Shaping a nanobody against glutathione transferase

A helical glutamate lies at the heart of this site on glutathione transferase, among nonpolar and aromatic side chains and near a short strand. The target is from Boreoeutheria, and its sequence may cover just one domain.

Target sequence: MCLSFRIDMYTEGIIDLYELFMCVLVTPDKKDTRMALIKDRRQNYYFPVFEKVLKSHGQDYLAGNKLSRADIHLVELLYCVEEVDASLLAAFPLLQALKTKISNLPNVKTFL

Starting nanobody: EVQLVESGGGLVQAGGSLRLSCVASGIIISHSPMAWYRQPPGNERDWVATIGRRLTADADSVKGRFTVSRDNAKNTLYLQMNSLEPEDTATYYCWDFYNDIWGQGTLVTVSS

All structures and binding outcomes here come from computation, not measurement. Residues are numbered sequentially along each chain, not by an antibody scheme.

At the start, that glutamate, Glu76, hydrogen-bonds to the backbone of the binder's CDR2 loop, which also pairs with the target strand. CDR3 rests against the target helix bearing Tyr18. Every mutation is in the binder, and each variant is built from and compared with the working design, the best so far.

Q: What do Arg53Lys and Asp58Glu do in CDR2?

A: Predicted affinity falls. Binder Arg53 forms a salt bridge with target Glu83, and Asp58 bonds through its backbone to target Asn107. Both mutations preserve charge, yet the variant cannot be placed reliably, so its contacts offer no explanation.

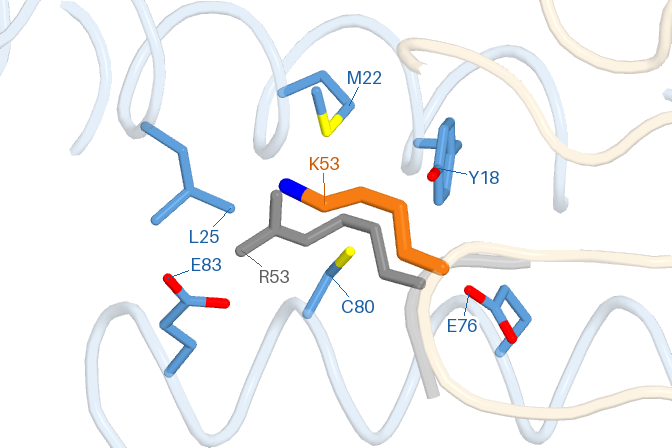
Arg53Lys is shown near target Met22, Glu76 and Glu83, with the old side chain gray, the new one orange and target residues blue. The close-ups each come from a single predicted structure, whose polar contacts are dashed; the text goes by what most predictions agree on, which may be fewer bonds.

Q: How do Arg53His and, in CDR3, Phe97Leu fare?

A: Predicted affinity holds steady, so neither is kept. His53 trades the salt bridge for contact with target Cys80, retaining its backbone bond to Glu76. Leu97 loses target Ile14 but still meets Ile15, Tyr18 and His73, which may be enough.

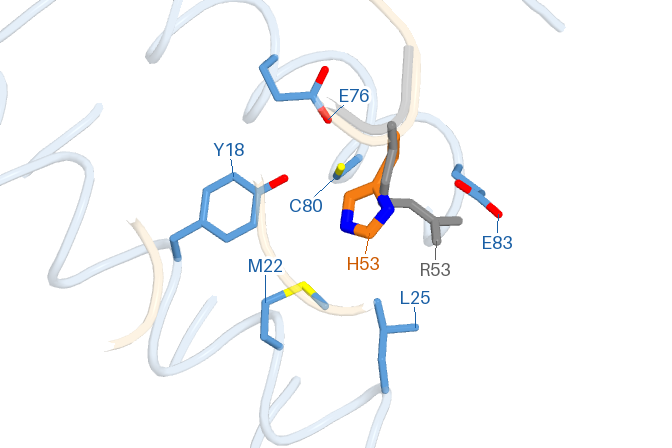
Arg53His is shown with target Met22, Cys80 and Glu83.

Q: What follows from Thr56Gln in CDR2 and Tyr98Gly in CDR3?

A: Predicted affinity rises, and both enter the working design. Gln56 keeps threonine's backbone bond to target Lys109 and contact with Phe111. Tyr98 lies against target Tyr18, Glu19 and Met22, whereas glycine only grazes that helix. Removing the ring may let neighbors settle: binder Asp100 now reaches target Ile15, and binder Tyr37 bonds to target Arg69.

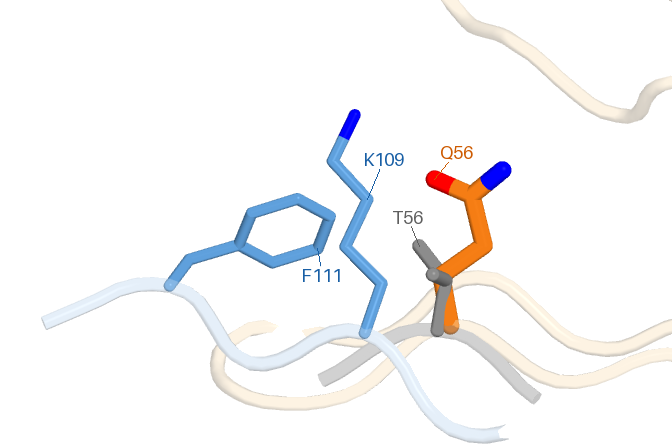
Thr56Gln appears beside target Lys109 and Phe111.

Q: What about His31Lys in CDR1 with Gly52Ala in CDR2?

A: There is little change in predicted affinity, and the working design stands. Lys31 gives up histidine's contact with target Val26, while Ala52 rests against target Glu76, which glycine scarcely reaches. The effects may be small or may cancel.

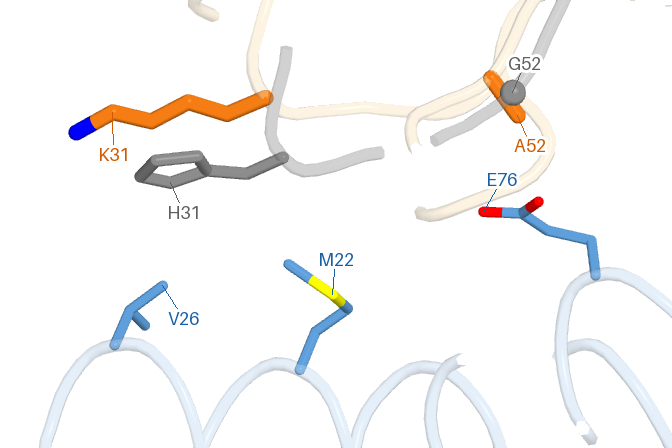
Gly52Ala and His31Lys appear with target Met22, Val26 and Glu76.

Q: How does CDR2 take Thr50Gln and Leu55Tyr?

A: The pair lowers predicted affinity. Gln50 exchanges packing against target Ile72 and His73 for a hydrogen bond to His73. Tyr55 reaches target Ile72 and Val108 but loses Val75, and binder residues 54 and 55 both lose their backbone bonds to target Glu76. The larger side chains may push the loop off that glutamate.

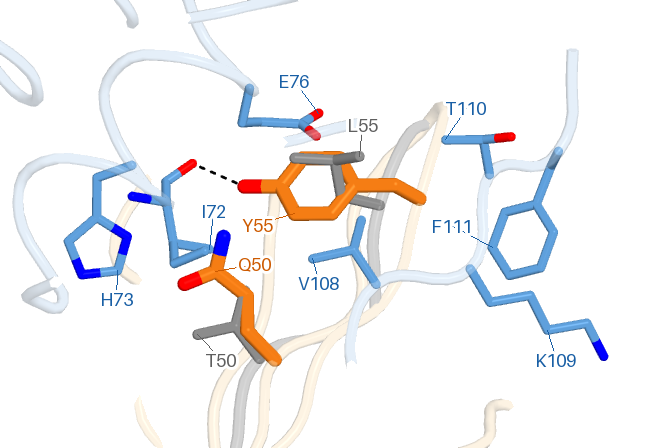
Leu55Tyr and Thr50Gln are drawn among target Ile72, His73, Glu76 and Val108.

Q: What happens with Pro33Trp in CDR1 and Gln56Leu?

A: Predicted affinity falls. Trp33 keeps proline's target partners, Tyr18 and Glu76, and adds a hydrogen bond to His73, while Leu56 preserves glutamine's contacts. Binder Asp100 loses target Ile15, but the contacts do not clearly explain the fall.

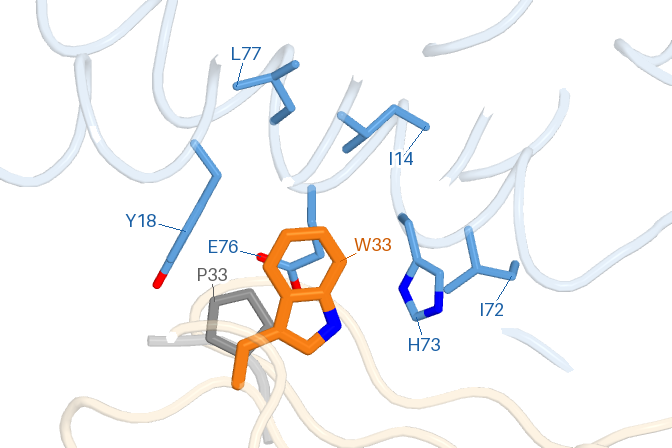
Pro33Trp is drawn near target Tyr18, His73 and Glu76.

Q: Where do Gln56Thr and Gly98Phe lead?

A: They bring a fall in predicted affinity. Thr56 keeps the same contacts, and Phe98 gains packing against target Glu19 and Met22. However, binder Pro33 and Asp100 lose target Glu76 and Ile15, respectively, and binder Tyr37 loses its bond to target Arg69. A ring at 98 seems to cost its neighbors more than it contributes.

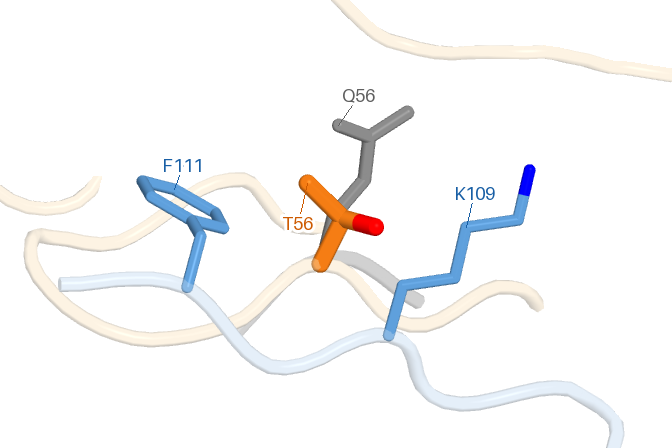
Gln56Thr is shown beside target Lys109 and Phe111.

Q: What comes of Ala35Asn in CDR1 and Asp58Tyr?

A: Predicted affinity rises, so both are carried forward. Ala35 has no stable partner, but the longer, polar asparagine hydrogen-bonds to target His73. Asp58 by now only brushes target Asn107, whereas Tyr58 bonds to it through the backbone. Binder Lys63 also meets target Pro106 and Asn107. Either mutation could be responsible.

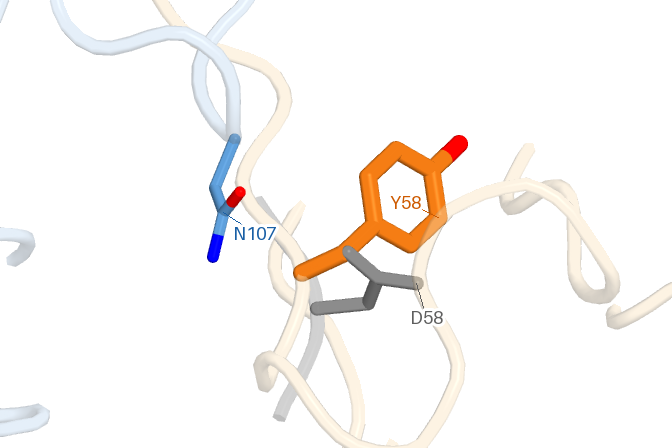
Asp58Tyr appears next to target Asn107.

Q: How do Pro33Thr and Gly52Tyr compare?

A: Predicted affinity falls sharply. In the working design, Pro33 touches target Tyr18 and Glu76, and Gly52 skims Glu76 and Phe111. The variant has no dependable bound structure, so crowding by tyrosine is only a plausible guess.

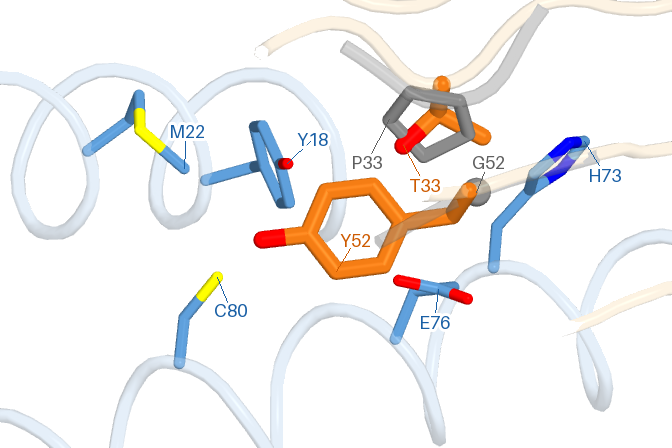
Gly52Tyr and Pro33Thr are laid onto the earlier design's pose, near target Tyr18, His73 and Glu76.

Q: What is the effect of His31Trp with Phe97Thr?

A: Predicted affinity drops. Trp31 gains target Met22 but loses the backbone bond that His31 now makes to target Tyr18. Phe97 spans target Ile14, Ile15, Tyr18 and His73, while threonine retains only His73. Since leucine is tolerated at 97, the small, polar threonine may leave too much nonpolar surface uncovered.

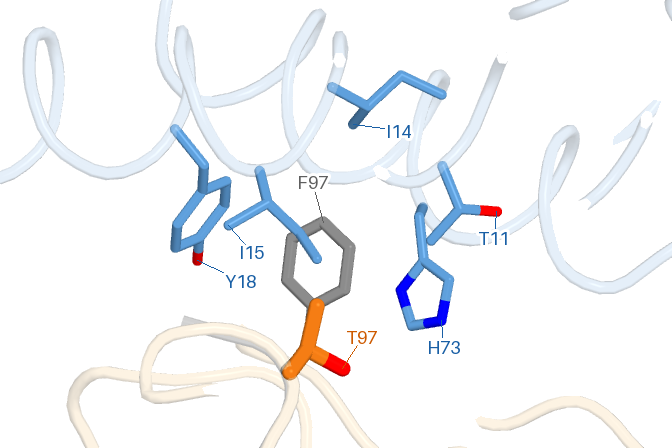
Phe97Thr is shown with target Ile14, Ile15, Tyr18 and His73.

Q: And Ile28Thr in CDR1 with Gln56Thr?

A: Predicted affinity stays level, and neither is adopted. Binder residue 28 has no lasting target contact either way. Thr56 loses target Phe111 but keeps its backbone bond to Lys109. This suggests that Gly98Phe drives the earlier fall involving Gln56Thr.

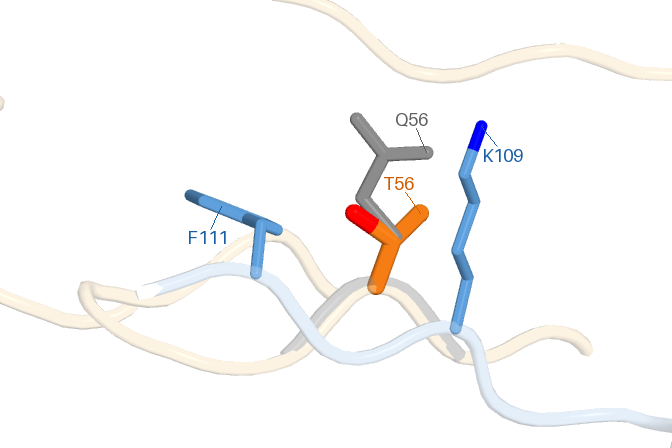
Gln56Thr is drawn with target Lys109 and Phe111.

Q: What do Ser32Gly in CDR1 and Arg54Leu in CDR2 bring?

A: Together they lower predicted affinity. Binder residue 32 only grazes target Tyr18 in either form. Leu54 keeps arginine's backbone bonds and its contacts with target Tyr79 and Leu112, but loses the salt bridge to Glu83. Binder His31 also loses its bond to target Tyr18, and binder Asp100 nears the like-charged target Glu12. The cause could lie with either mutation.

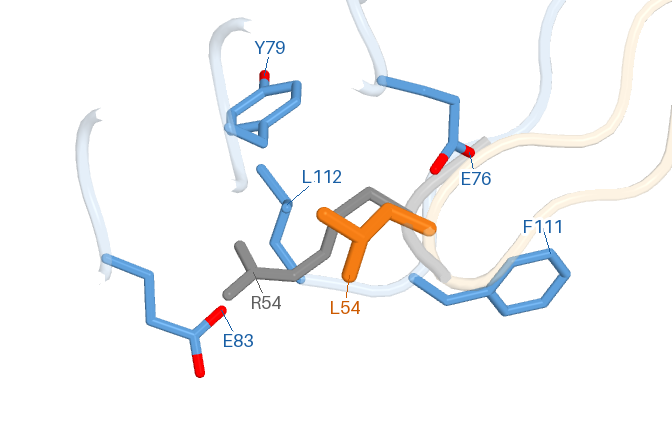
Arg54Leu appears among target Tyr79, Glu83 and Leu112.

Q: How does the design respond to Gly52Arg and Arg54Asn?

A: Predicted affinity falls steeply. No trustworthy placement emerges, so the fate of Arg54's backbone bonds to target Glu76 and Phe111 is unknown. As with Gly52Tyr, a large residue replaces the glycine beside target Glu76, hinting at limited room.

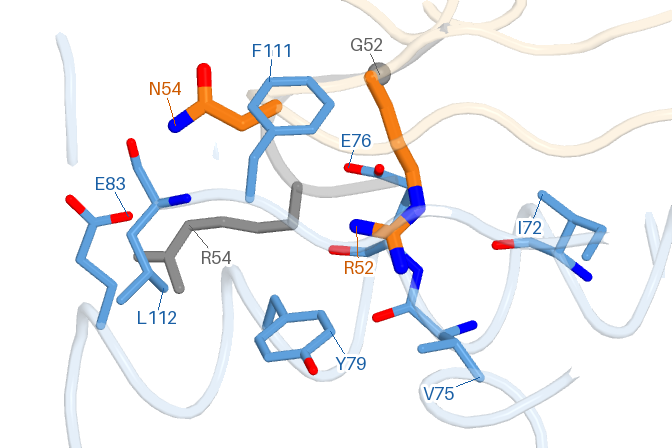
Arg54Asn and Gly52Arg are overlaid on the earlier design's pose, near target Glu76, Tyr79 and Phe111.

Q: What results from Arg54Ile and Gln56Glu?

A: Predicted affinity rises, and both join the working design. Ile54 keeps the backbone bonds and the contacts with target Tyr79 and Leu112, so this position's lost salt bridge appears dispensable. Glu56 adds packing against target Lys109, whose positive charge may suit it, and binder Trp95 reaches target Thr11. Isoleucine's branched shape may favor an extended backbone, but its contacts match leucine's, and neither mutation is tested alone.

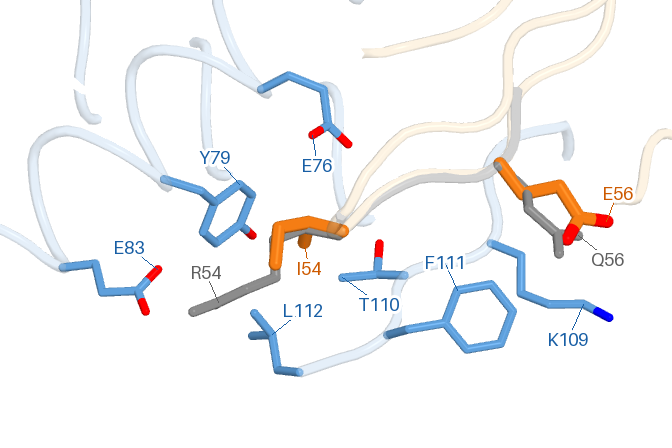
Arg54Ile and Gln56Glu are shown with target Tyr79, Lys109, Phe111 and Leu112.

Q: What about Ser30Arg in CDR1 and Asp100Asn in CDR3?

A: Predicted affinity is essentially unchanged, and neither is retained. Binder residue 30 finds no steady partner before or after. Asn100 touches target Ile15 as aspartate does, suggesting that this contact needs no charge.

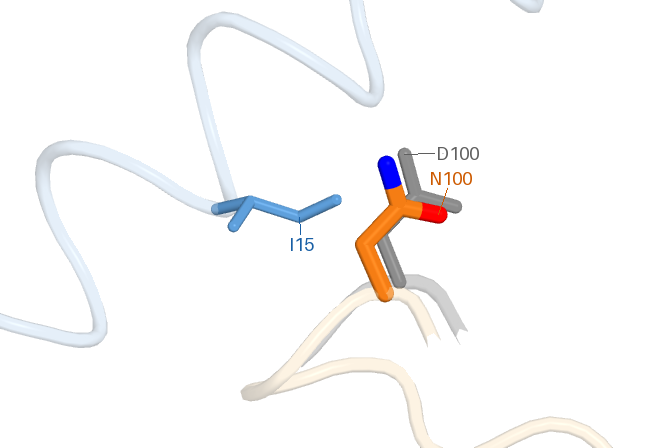
Asp100Asn appears beside target Ile15.

Q: How does Asp100Asn fare alongside Ser32Arg?

A: The pair leaves predicted affinity about the same and is set aside. Where serine only brushes target Tyr18, Arg32 forms a salt bridge with target Glu19. Losses may offset it: Asn100 leaves target Ile15, and binder His31, Arg53 and Trp95 lose links to target Tyr18, Met22 and Thr11, respectively.

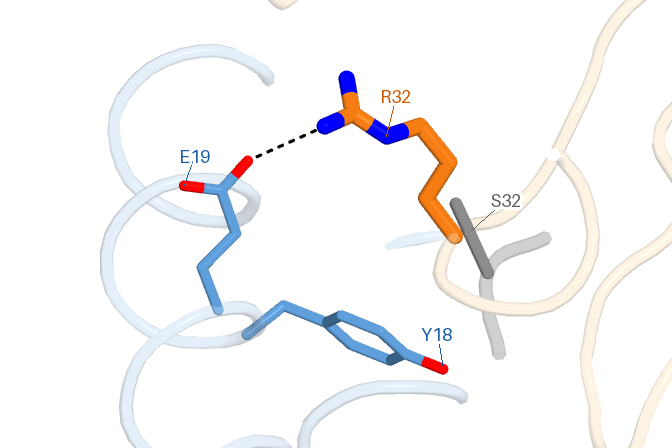
Ser32Arg is drawn near target Tyr18 and Glu19.

Q: What happens with Gly52Leu and Ile54Arg?

A: There is a large fall in predicted affinity. Gly52 and Ile54 both adjoin target Glu76, but no reliable structure shows where their replacements sit. Because earlier working designs accommodate Arg54, bulk at 52 is the likelier cause.

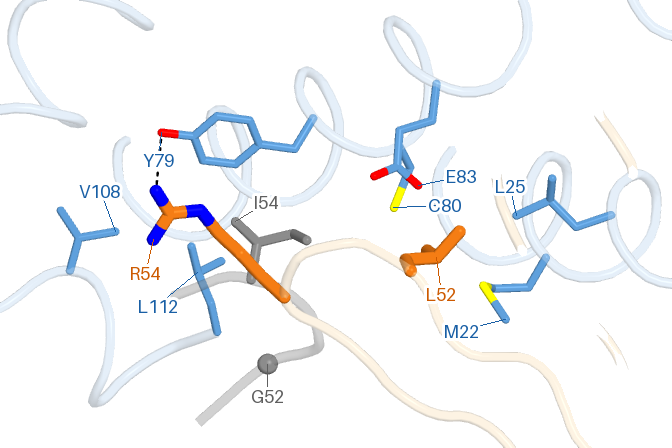
Ile54Arg and Gly52Leu are shown with target Met22, Tyr79, Glu83 and Leu112.

The best design overall is the variant that introduces Arg54Ile and Gln56Glu. Relative to the start, it carries Ala35Asn, Arg54Ile, Thr56Glu, Asp58Tyr and Tyr98Gly. Its predicted affinity is far higher, and its interface is modelled with moderate confidence.

Final nanobody: EVQLVESGGGLVQAGGSLRLSCVASGIIISHSPMNWYRQPPGNERDWVATIGRILEAYADSVKGRFTVSRDNAKNTLYLQMNSLEPEDTATYYCWDFGNDIWGQGTLVTVSS

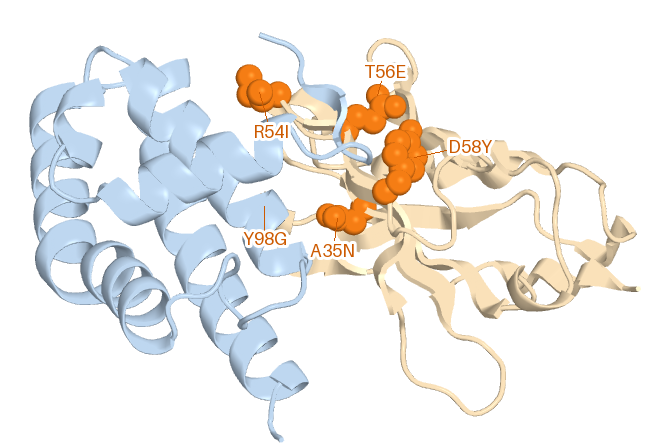
The whole final complex shows the target in pale blue and the binder in pale orange, with side chains that differ from the start as orange spheres.

The predictions favor a binder whose CDR2 backbone bonds to target Glu76 through positions 53 to 55, and pairs with target Phe111, Lys109 and Asn107 through positions 54, 56 and 58. The preferred side chains are nonpolar Ile54 together with acidic Glu56, and leucine at 55 against target Val75. Aromatic Tyr58 is favored in company with Asn35, a polar partner for target His73.

Elsewhere, they favor a sizable hydrophobic residue at binder 97 over target Ile15 and Tyr18, glycine at binder 98, and compact Pro33 and Thr50. The binder's framework aromatics Tyr37 and Trp47 cover the patch at target Arg69 and Ile72, though neither is varied.

Because mutations come in pairs, the cautions are inferences. The predictions argue against a ring at binder 98, a small polar residue at 97, and enlarging 50 and 55 together. Above all, they disfavor bulk at 52, where alanine is tolerated but every larger residue tried accompanies a steep fall in predicted affinity.